# Editing a minibinder against a bacterial SUI1 domain-containing protein

The target was a bacterial SUI1 domain-containing protein: MKRSSTGGLVYSTESGRMCPVCRQALAQCQCKSSAPAPAGDGVARVSRETKGRGGKSVTLVRGLALDPVALGVLGKQLRTACGSGGTVKDGVIEVQGDHCDRIIDTLTKSGHRAKRAGG

The starting minibinder was: SRRESRLVDREWAFMSRLQDRMLDEGMVELAQRIVSRLDDAFDDMLERDRFDERAFRRMWDRELGRRGDRWVREMKREFERFLRRLRRIFRQ

Computed backbone of the complex, before any changes:
């Protein structure tokens, strides 16, 4: 029980229902627009595909049981680890380039189960 | 093609920066929606082999254009640079 529990700044607080991920009040939280439970068994499925007509390789990560905010954070970590661009959309993390091995390694070191899918 | 490869590189650089900045601002689901819509416009541009700058600007204006936040103004400068890069590549 502690005293700095009242000395902090962002203590709008005893309203109590702040989204722990986006840090907005739940009424204003876009994370929880009745967003569905994460789809998948929690095992990341990592595959390589080509993106669009440019023919560039992309590494896709699917099947994580994470909400959209957690996927965004993880996606940033993966892009940073690979030194590549990328996005998260439709529940899939995309990282530019062929990085299946590095992404699996990074996911595993971050405490996620991961396996290569599709190739 | 080489041109498409350069265009894809520009898209990914901008989209990841936008998404990362919006994550920092707590706008994760909005970010993922905006990125998805801009990516759709980008894919349409590649399919038609034509740079439709107005489609990109309409997407930006609809989702972010009425916000007065400082980070939005900063990202608008990045967005304008992105559009200039696309335009230049399409002329080559």

All structures and effects on binding described here were predicted by computation, not measured.

## The binder's first helix

Round 1 made the edit Asp20Val in the binder's first helix. Asp20 had rested against target Lys76 and formed a salt bridge with target Arg79. Predicted binding was reduced, and the starting design remained the parent. The calculation found no reliable placement for the variant, plausibly because valine cannot balance those positive charges.

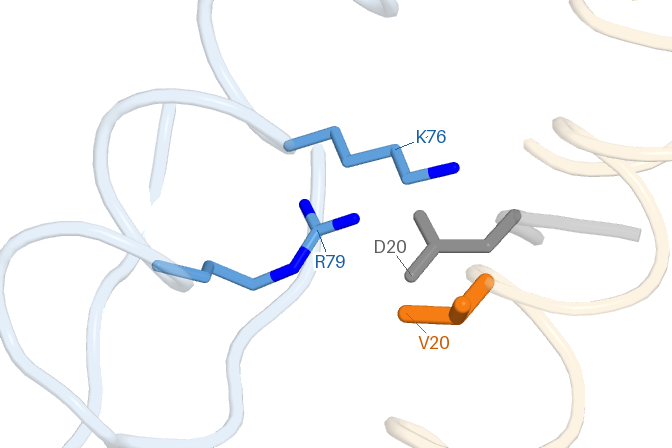
Asp20Val beside target Lys76 and Arg79, with the old side chain in gray, the new one in orange and target residues in blue. These views use one predicted model apiece and draw its polar contacts as dashes; the text counts only contacts that most of the models share.

Round 2 tried Trp12Gln, replacing a ring that lay across target Val58, Gly85, Gly86 and Gln96. The edit was disfavored by the calculation and dropped. Again, no dependable docking emerged. Glycines leave the backbone exposed, and a broad, flat ring probably covered that surface better than a slim polar side chain could.

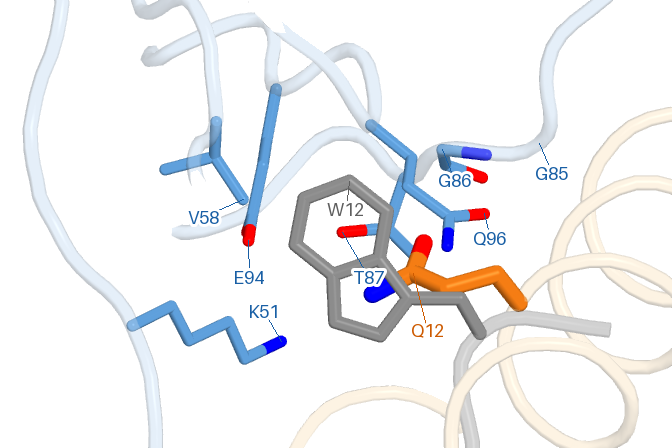
Trp12Gln with target Val58, Gly85, Gly86, Glu94 and Gln96.

## Along the target's helix

In round 3, Val28Ala shortened a residue of the binder's second helix that touched target Val69. Predicted binding improved, and this variant became the parent. Ala28 met both Pro68 and Val69 of the target, although binder Trp12 lost touch with target Gly85. The smaller side chain may have let the two helices sit closer.

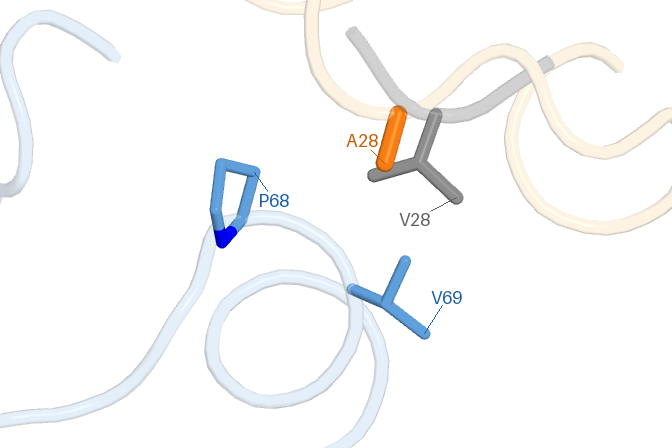
Val28Ala next to target Pro68 and Val69.

Round 4 introduced Ser16Trp in the first helix, where serine only grazed target Arg79, Gly85, Gly86 and Thr87. The modelled interface deteriorated, so the parent was retained. Tryptophan lay against target Arg79, Ser84 and Gly85, but binder Asp9 lost its hydrogen bond to target Gln96. The ring was probably too bulky to fit without disturbing contacts elsewhere.

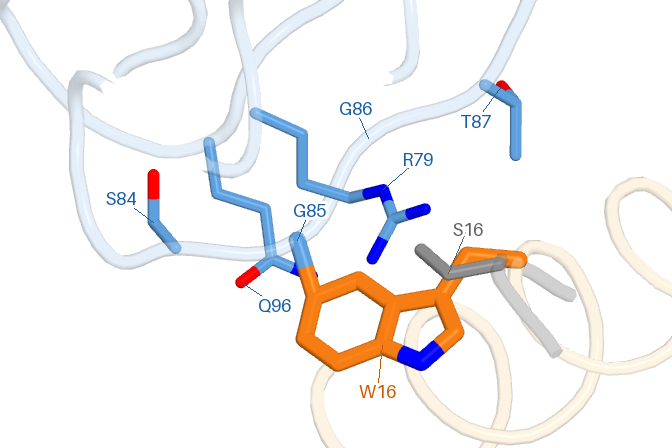
Ser16Trp among target Arg79, Ser84, Gly85, Gly86 and Thr87.

Round 5 combined Glu29Val and Arg33Thr in the second helix. Glu29 had leaned on target Pro68, while Arg33 had no lasting contact. The pair was predicted to bind more tightly, and both edits were carried forward. Val29 still touched Pro68, and Thr33 stayed clear of the target. Elsewhere, binder Phe42 gained contact with target Arg53, and binder Asp39 settled against target Lys89, though close to the like charge of target Glu94. Valine may suit a nonpolar proline ring better than glutamate does, but neither edit was tested alone.

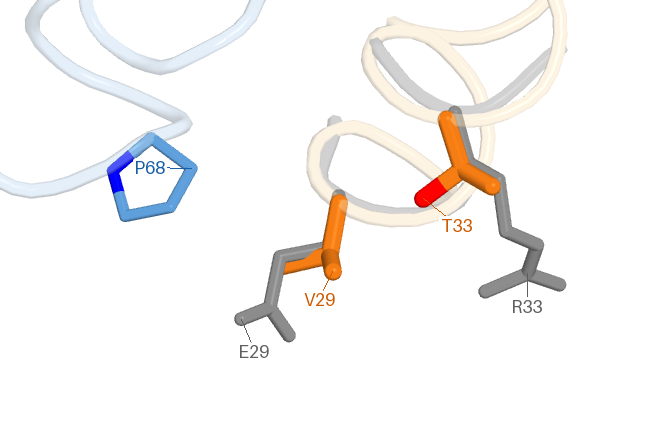
Glu29Val and Arg33Thr, with target Pro68.

## The target's basic loop and strands

Round 6 paired Asp9Gly with Asp39Gln. Binder Asp9 had formed a salt bridge with target Lys56 and a hydrogen bond with target Gln96, while binder Asp39 bridged target Arg53 and Lys89. Predicted binding was greatly reduced, and both edits were discarded. Gly9 made no persistent contact, Gln39 hydrogen-bonded to target Thr87 instead, and binder Gln32 lost its bonds to the backbone of target Asp90 and Gly91. Losing the salt bridges was a likely cause, and glycine can also loosen a helix, but the two effects could not be separated.

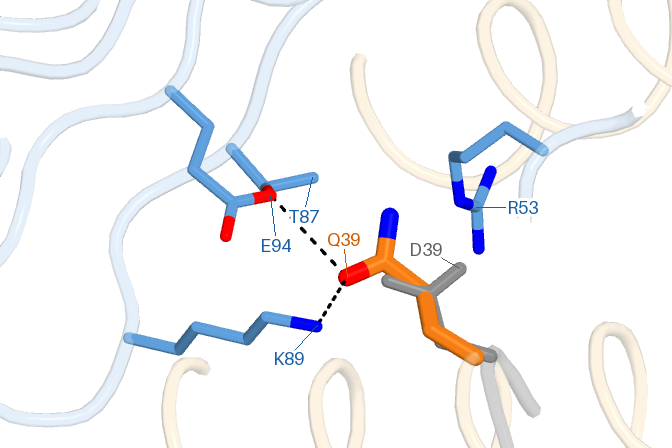
Asp39Gln with target Arg53, Thr87, Lys89 and Glu94.

Round 7 tested Phe42His, at a second-helix position that rested on Arg53 in the target's loop. The variant was predicted to bind more weakly and was set aside. His42 held no stable contact, and binder Glu4 lost touch with target Gly54, although binder Asp39 gained a salt bridge to target Lys51. A phenyl ring probably made a better surface for arginine than the smaller, more polar histidine.

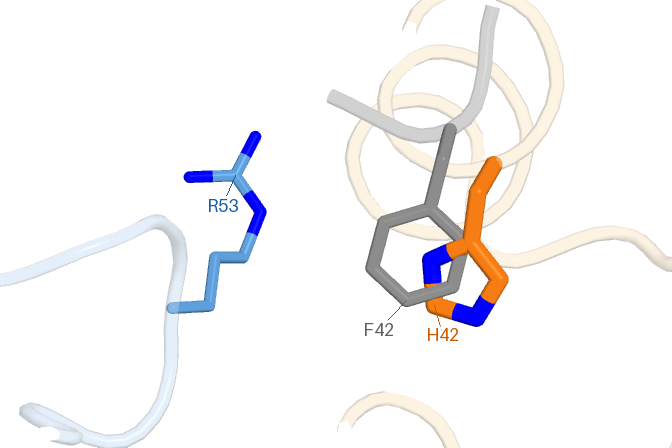
Phe42His beside target Arg53.

In round 8, Ser16Thr added a methyl group to a serine that, in this parent, hydrogen-bonded to the backbone of target Gly86. Predicted binding was essentially unchanged, and the parent stayed. Thr16 preserved the bond and also touched target Arg79 and Gly85. However, binder Glu4 and Leu46 lost contact with target Gly54 and Arg53, respectively, which may have offset the local gain.

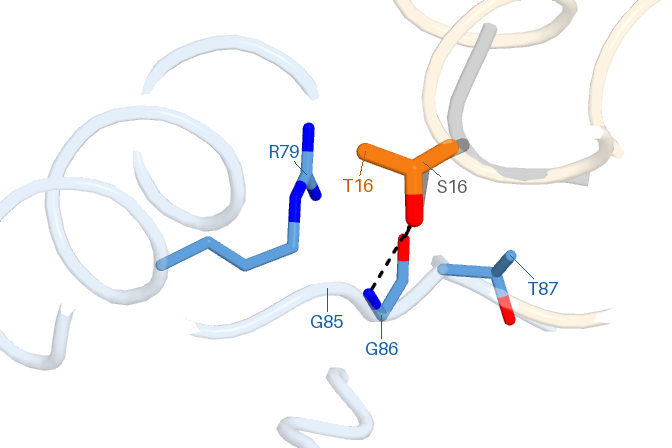
Ser16Thr with target Arg79, Gly85, Gly86 and Thr87.

Round 9 made the edit Met15Lys in the first helix, where methionine only brushed target Thr87. It was computed to be favorable and entered the parent. Lys15 rested against Thr87, and binder Val35 gained contact with target Lys89, while binder Leu23 left target Val69. Closer packing along the strand may have helped, but the contacts did not fully explain the result, since the lysine also sat near the like charge of target Arg53.

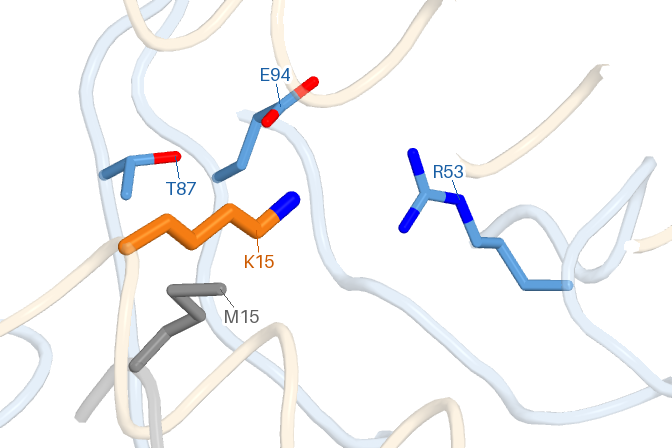
Met15Lys with target Arg53, Thr87 and Glu94.

## Between the target's helix and strands

Round 10 tried Ala28Arg, where alanine nestled against target Pro68 and Val69. The modelled interface deteriorated sharply, and alanine was kept. Arg28 touched only Val69, and binder Asp20 no longer rested against target Lys76. Alanine had now outperformed both valine and arginine, suggesting that this nonpolar spot left little room for a side chain.

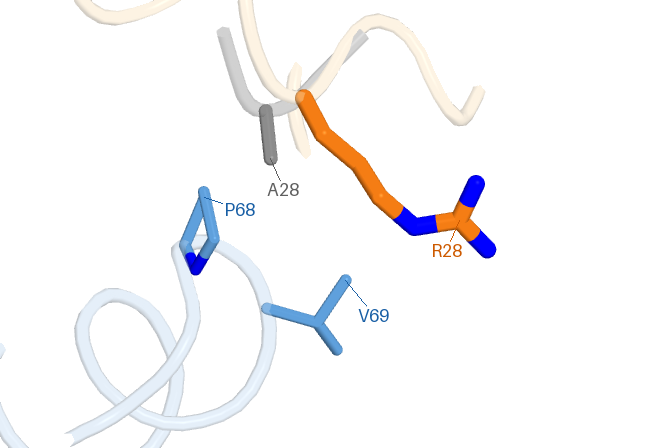
Ala28Arg next to target Pro68 and Val69.

In round 11, Lys15Asn replaced the lysine that lay on target Thr87 near target Arg53. Predicted binding was reduced, so Lys15 stayed. Asparagine removed the like-charge pairing but hardly reached Thr87, and the contact between binder Val35 and target Lys89 disappeared. Methionine had also lacked this packing, which therefore seemed to matter more than the possible repulsion.

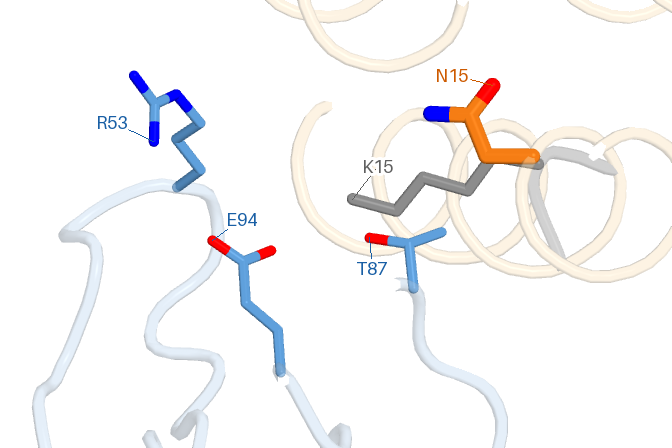
Lys15Asn with target Arg53, Thr87 and Glu94.

Round 12 lengthened a side chain by one carbon with Asp39Glu. The aspartate had bridged target Arg53 and Lys89 while lying near target Glu94. The edit was strongly disfavored by the calculation and was not kept. Glu39 retained the bridge to Lys89 but lost the one to Arg53, and the binder shifted on the target. Binder Trp12, Gln32 and Val35 lost contacts with target Glu94, Gly91 and Lys89, respectively. Since the charge was the same, side-chain length was the likely problem.

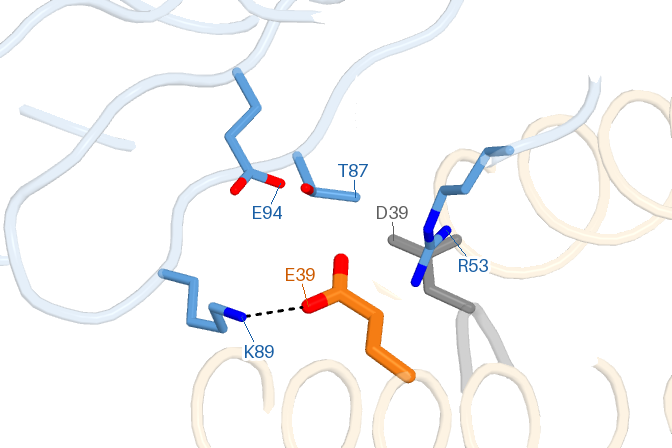
Asp39Glu with target Arg53, Thr87, Lys89 and Glu94.

Round 13 combined Trp12Met and Asp20Phe. Trp12 had covered target Val58, Gly85, Gly86, Glu94 and Gln96, while Asp20 touched target Lys76 and paired with target Arg79. The variant was predicted to bind more weakly and was dropped. Met12 missed Val58, and Phe20 lay on target Gly75, Lys76 and Arg79 without a salt bridge. Binder Asp24 gained a bridge to Lys76, but binder Gln32 lost its bonds to the target backbone. Either edit could have been responsible, as both positions had fared poorly when changed singly.

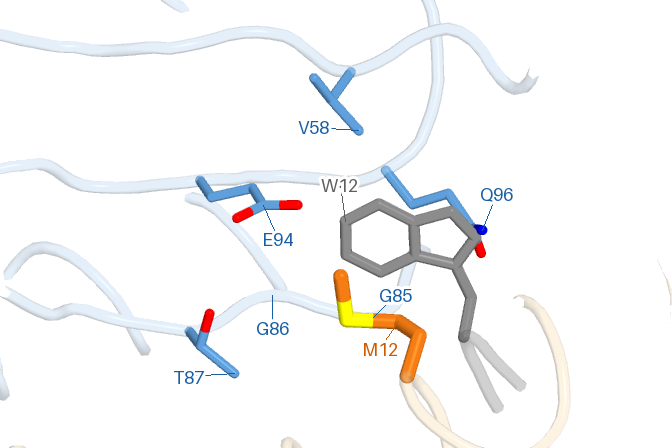
Trp12Met with target Val58, Gly85, Gly86, Glu94 and Gln96.

## The interface's rim and center

Round 14 reversed a charge near the binder's N-terminus with Glu4Arg. Glutamate had touched Gly54 in the target's loop. Predicted binding was about the same, and the parent kept Glu4. Arg4 touched target Arg53 as well as Gly54. This peripheral position was probably exposed enough to accommodate either charge.

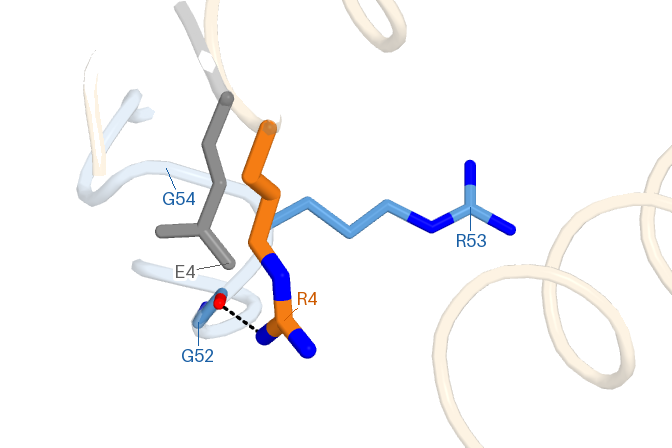
Glu4Arg beside target Gly52, Arg53 and Gly54.

Round 15 applied Ser16Thr again, now to the parent carrying Lys15. Ser16 still hydrogen-bonded to the backbone of target Gly86. The modelled interface improved, and the edit was adopted. Thr16 kept that bond and touched target Arg79 and Gly85, while binder Asp20 gained a salt bridge to target Lys76. The loop contacts lost in round 8 were not lost this time. The neighboring lysine may have changed how threonine fitted, a reminder that an edit's effect can depend on its parent.

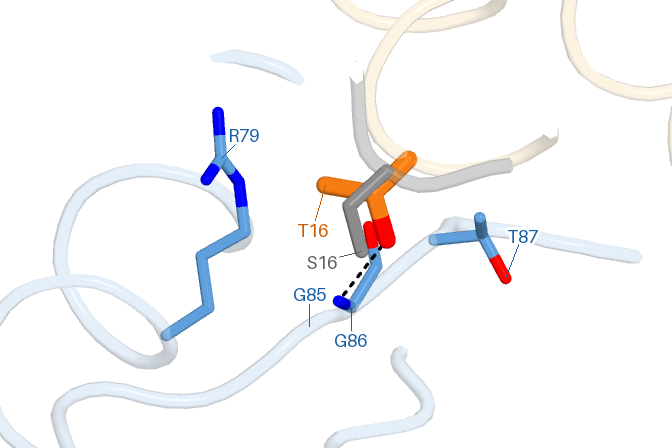
Ser16Thr with target Arg79, Gly85, Gly86 and Thr87.

Round 16 joined Gln19His to Asp39Glu. Binder Gln19 had lain against target Thr87 and Val88 and hydrogen-bonded to the Val88 backbone, while Asp39 bridged target Arg53 and Lys89. The pair was computed to be highly unfavorable and was discarded. His19 reproduced the glutamine's contacts, but Glu39 again failed to pair with Arg53, and binder Asp20 lost its bridge to target Lys76. Given round 12, Asp39Glu was the likelier cause, and the effect of histidine alone remained unknown.

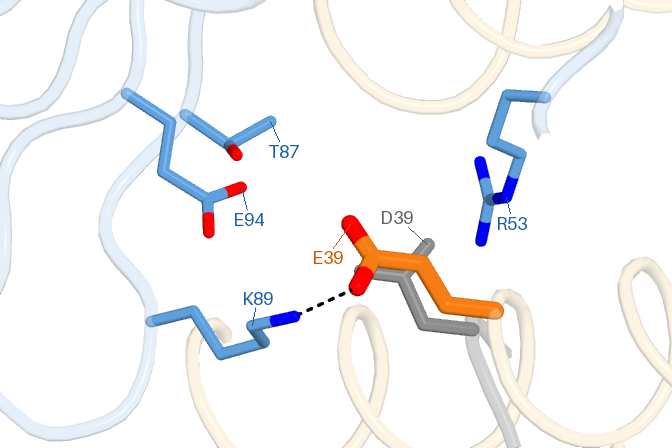
Asp39Glu with target Arg53, Thr87, Lys89 and Glu94.

In round 17, Val29Met and Leu46Thr changed residues that touched target Pro68 and Arg53, respectively. The calculation showed no clear preference, so the parent was retained. Met29 maintained the proline contact, whereas Thr46 had no regular partner on the target. Both positions may have been tolerant, although opposing effects could also have cancelled.

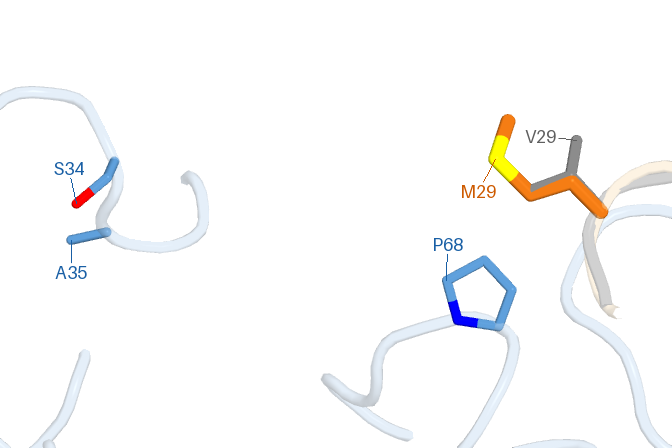
Val29Met with target Ser34, Ala35 and Pro68.

Round 18 exchanged aromatic rings with Trp12Tyr, where tryptophan spanned target Val58, Gly85, Gly86, Glu94 and Gln96. Predicted binding was reduced, and Trp12 stayed. Tyr12 hydrogen-bonded to Glu94, and binder Lys15 gained a salt bridge to that same target residue. However, the ring no longer covered Gly85, binder Glu4 lost contacts with the target's loop, and binder Asp20 lost its bridge to target Lys76. The new polar contacts apparently did not make up for these losses.

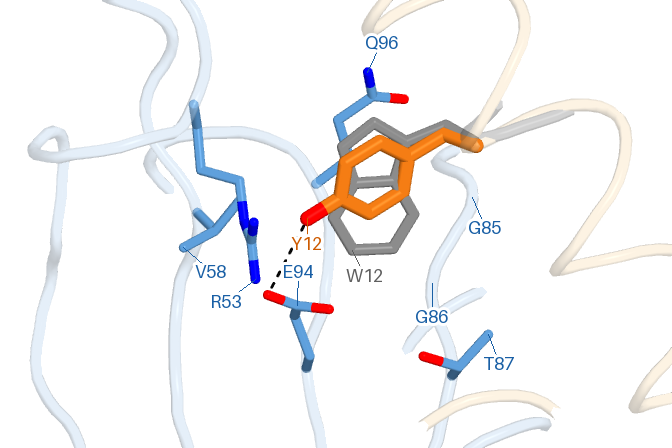
Trp12Tyr with target Val58, Gly85, Gly86, Glu94 and Gln96.

## What this target wants from a binder

The best design came from round 15 and carried Met15Lys, Ser16Thr, Val28Ala, Glu29Val and Arg33Thr. Its interface was modelled with confidence, and it was predicted to bind much more tightly than the starting design.

Its sequence was: SRRESRLVDREWAFKTRLQDRMLDEGMAVLAQTIVSRLDDAFDDMLERDRFDERAFRRMWDRELGRRGDRWVREMKREFERFLRRLRRIFRQ

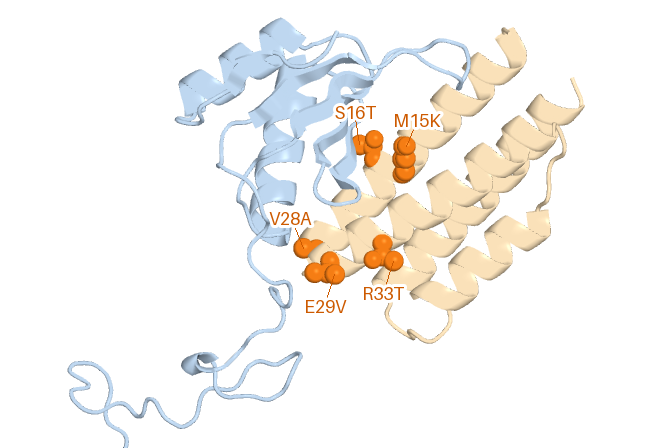
The whole final complex, with the target in pale blue, the binder in pale orange and side chains that differ from the start as orange spheres.

The predictions favored a broad aromatic ring, binder Trp12, over target Val58, Gly85 and Gly86. They also favored acidic residues facing the target's positive charges: Asp20 at Lys76 and Arg79, and the short Asp39 between Arg53 and Lys89. Binder Asp9 paired with target Lys56, though its contribution was never isolated.

Close to the target's surface, the calculations preferred small side chains: binder Ala28 against target Pro68 and Val69, and binder Thr16, in the presence of Lys15, bonded to the backbone of target Gly86. Lysine was the preferred residue at binder position 15, on target Thr87, and phenylalanine at position 42, on target Arg53. Binder Gln19 and Gln32 supplied further hydrogen bonds to the target backbone, while positions 4, 29 and 46 appeared more forgiving.

The predictions argued against bulk at binder positions 16 and 28, smaller replacements for Trp12 or Phe42, removing the charge of Asp20, and lengthening Asp39 even with its charge preserved.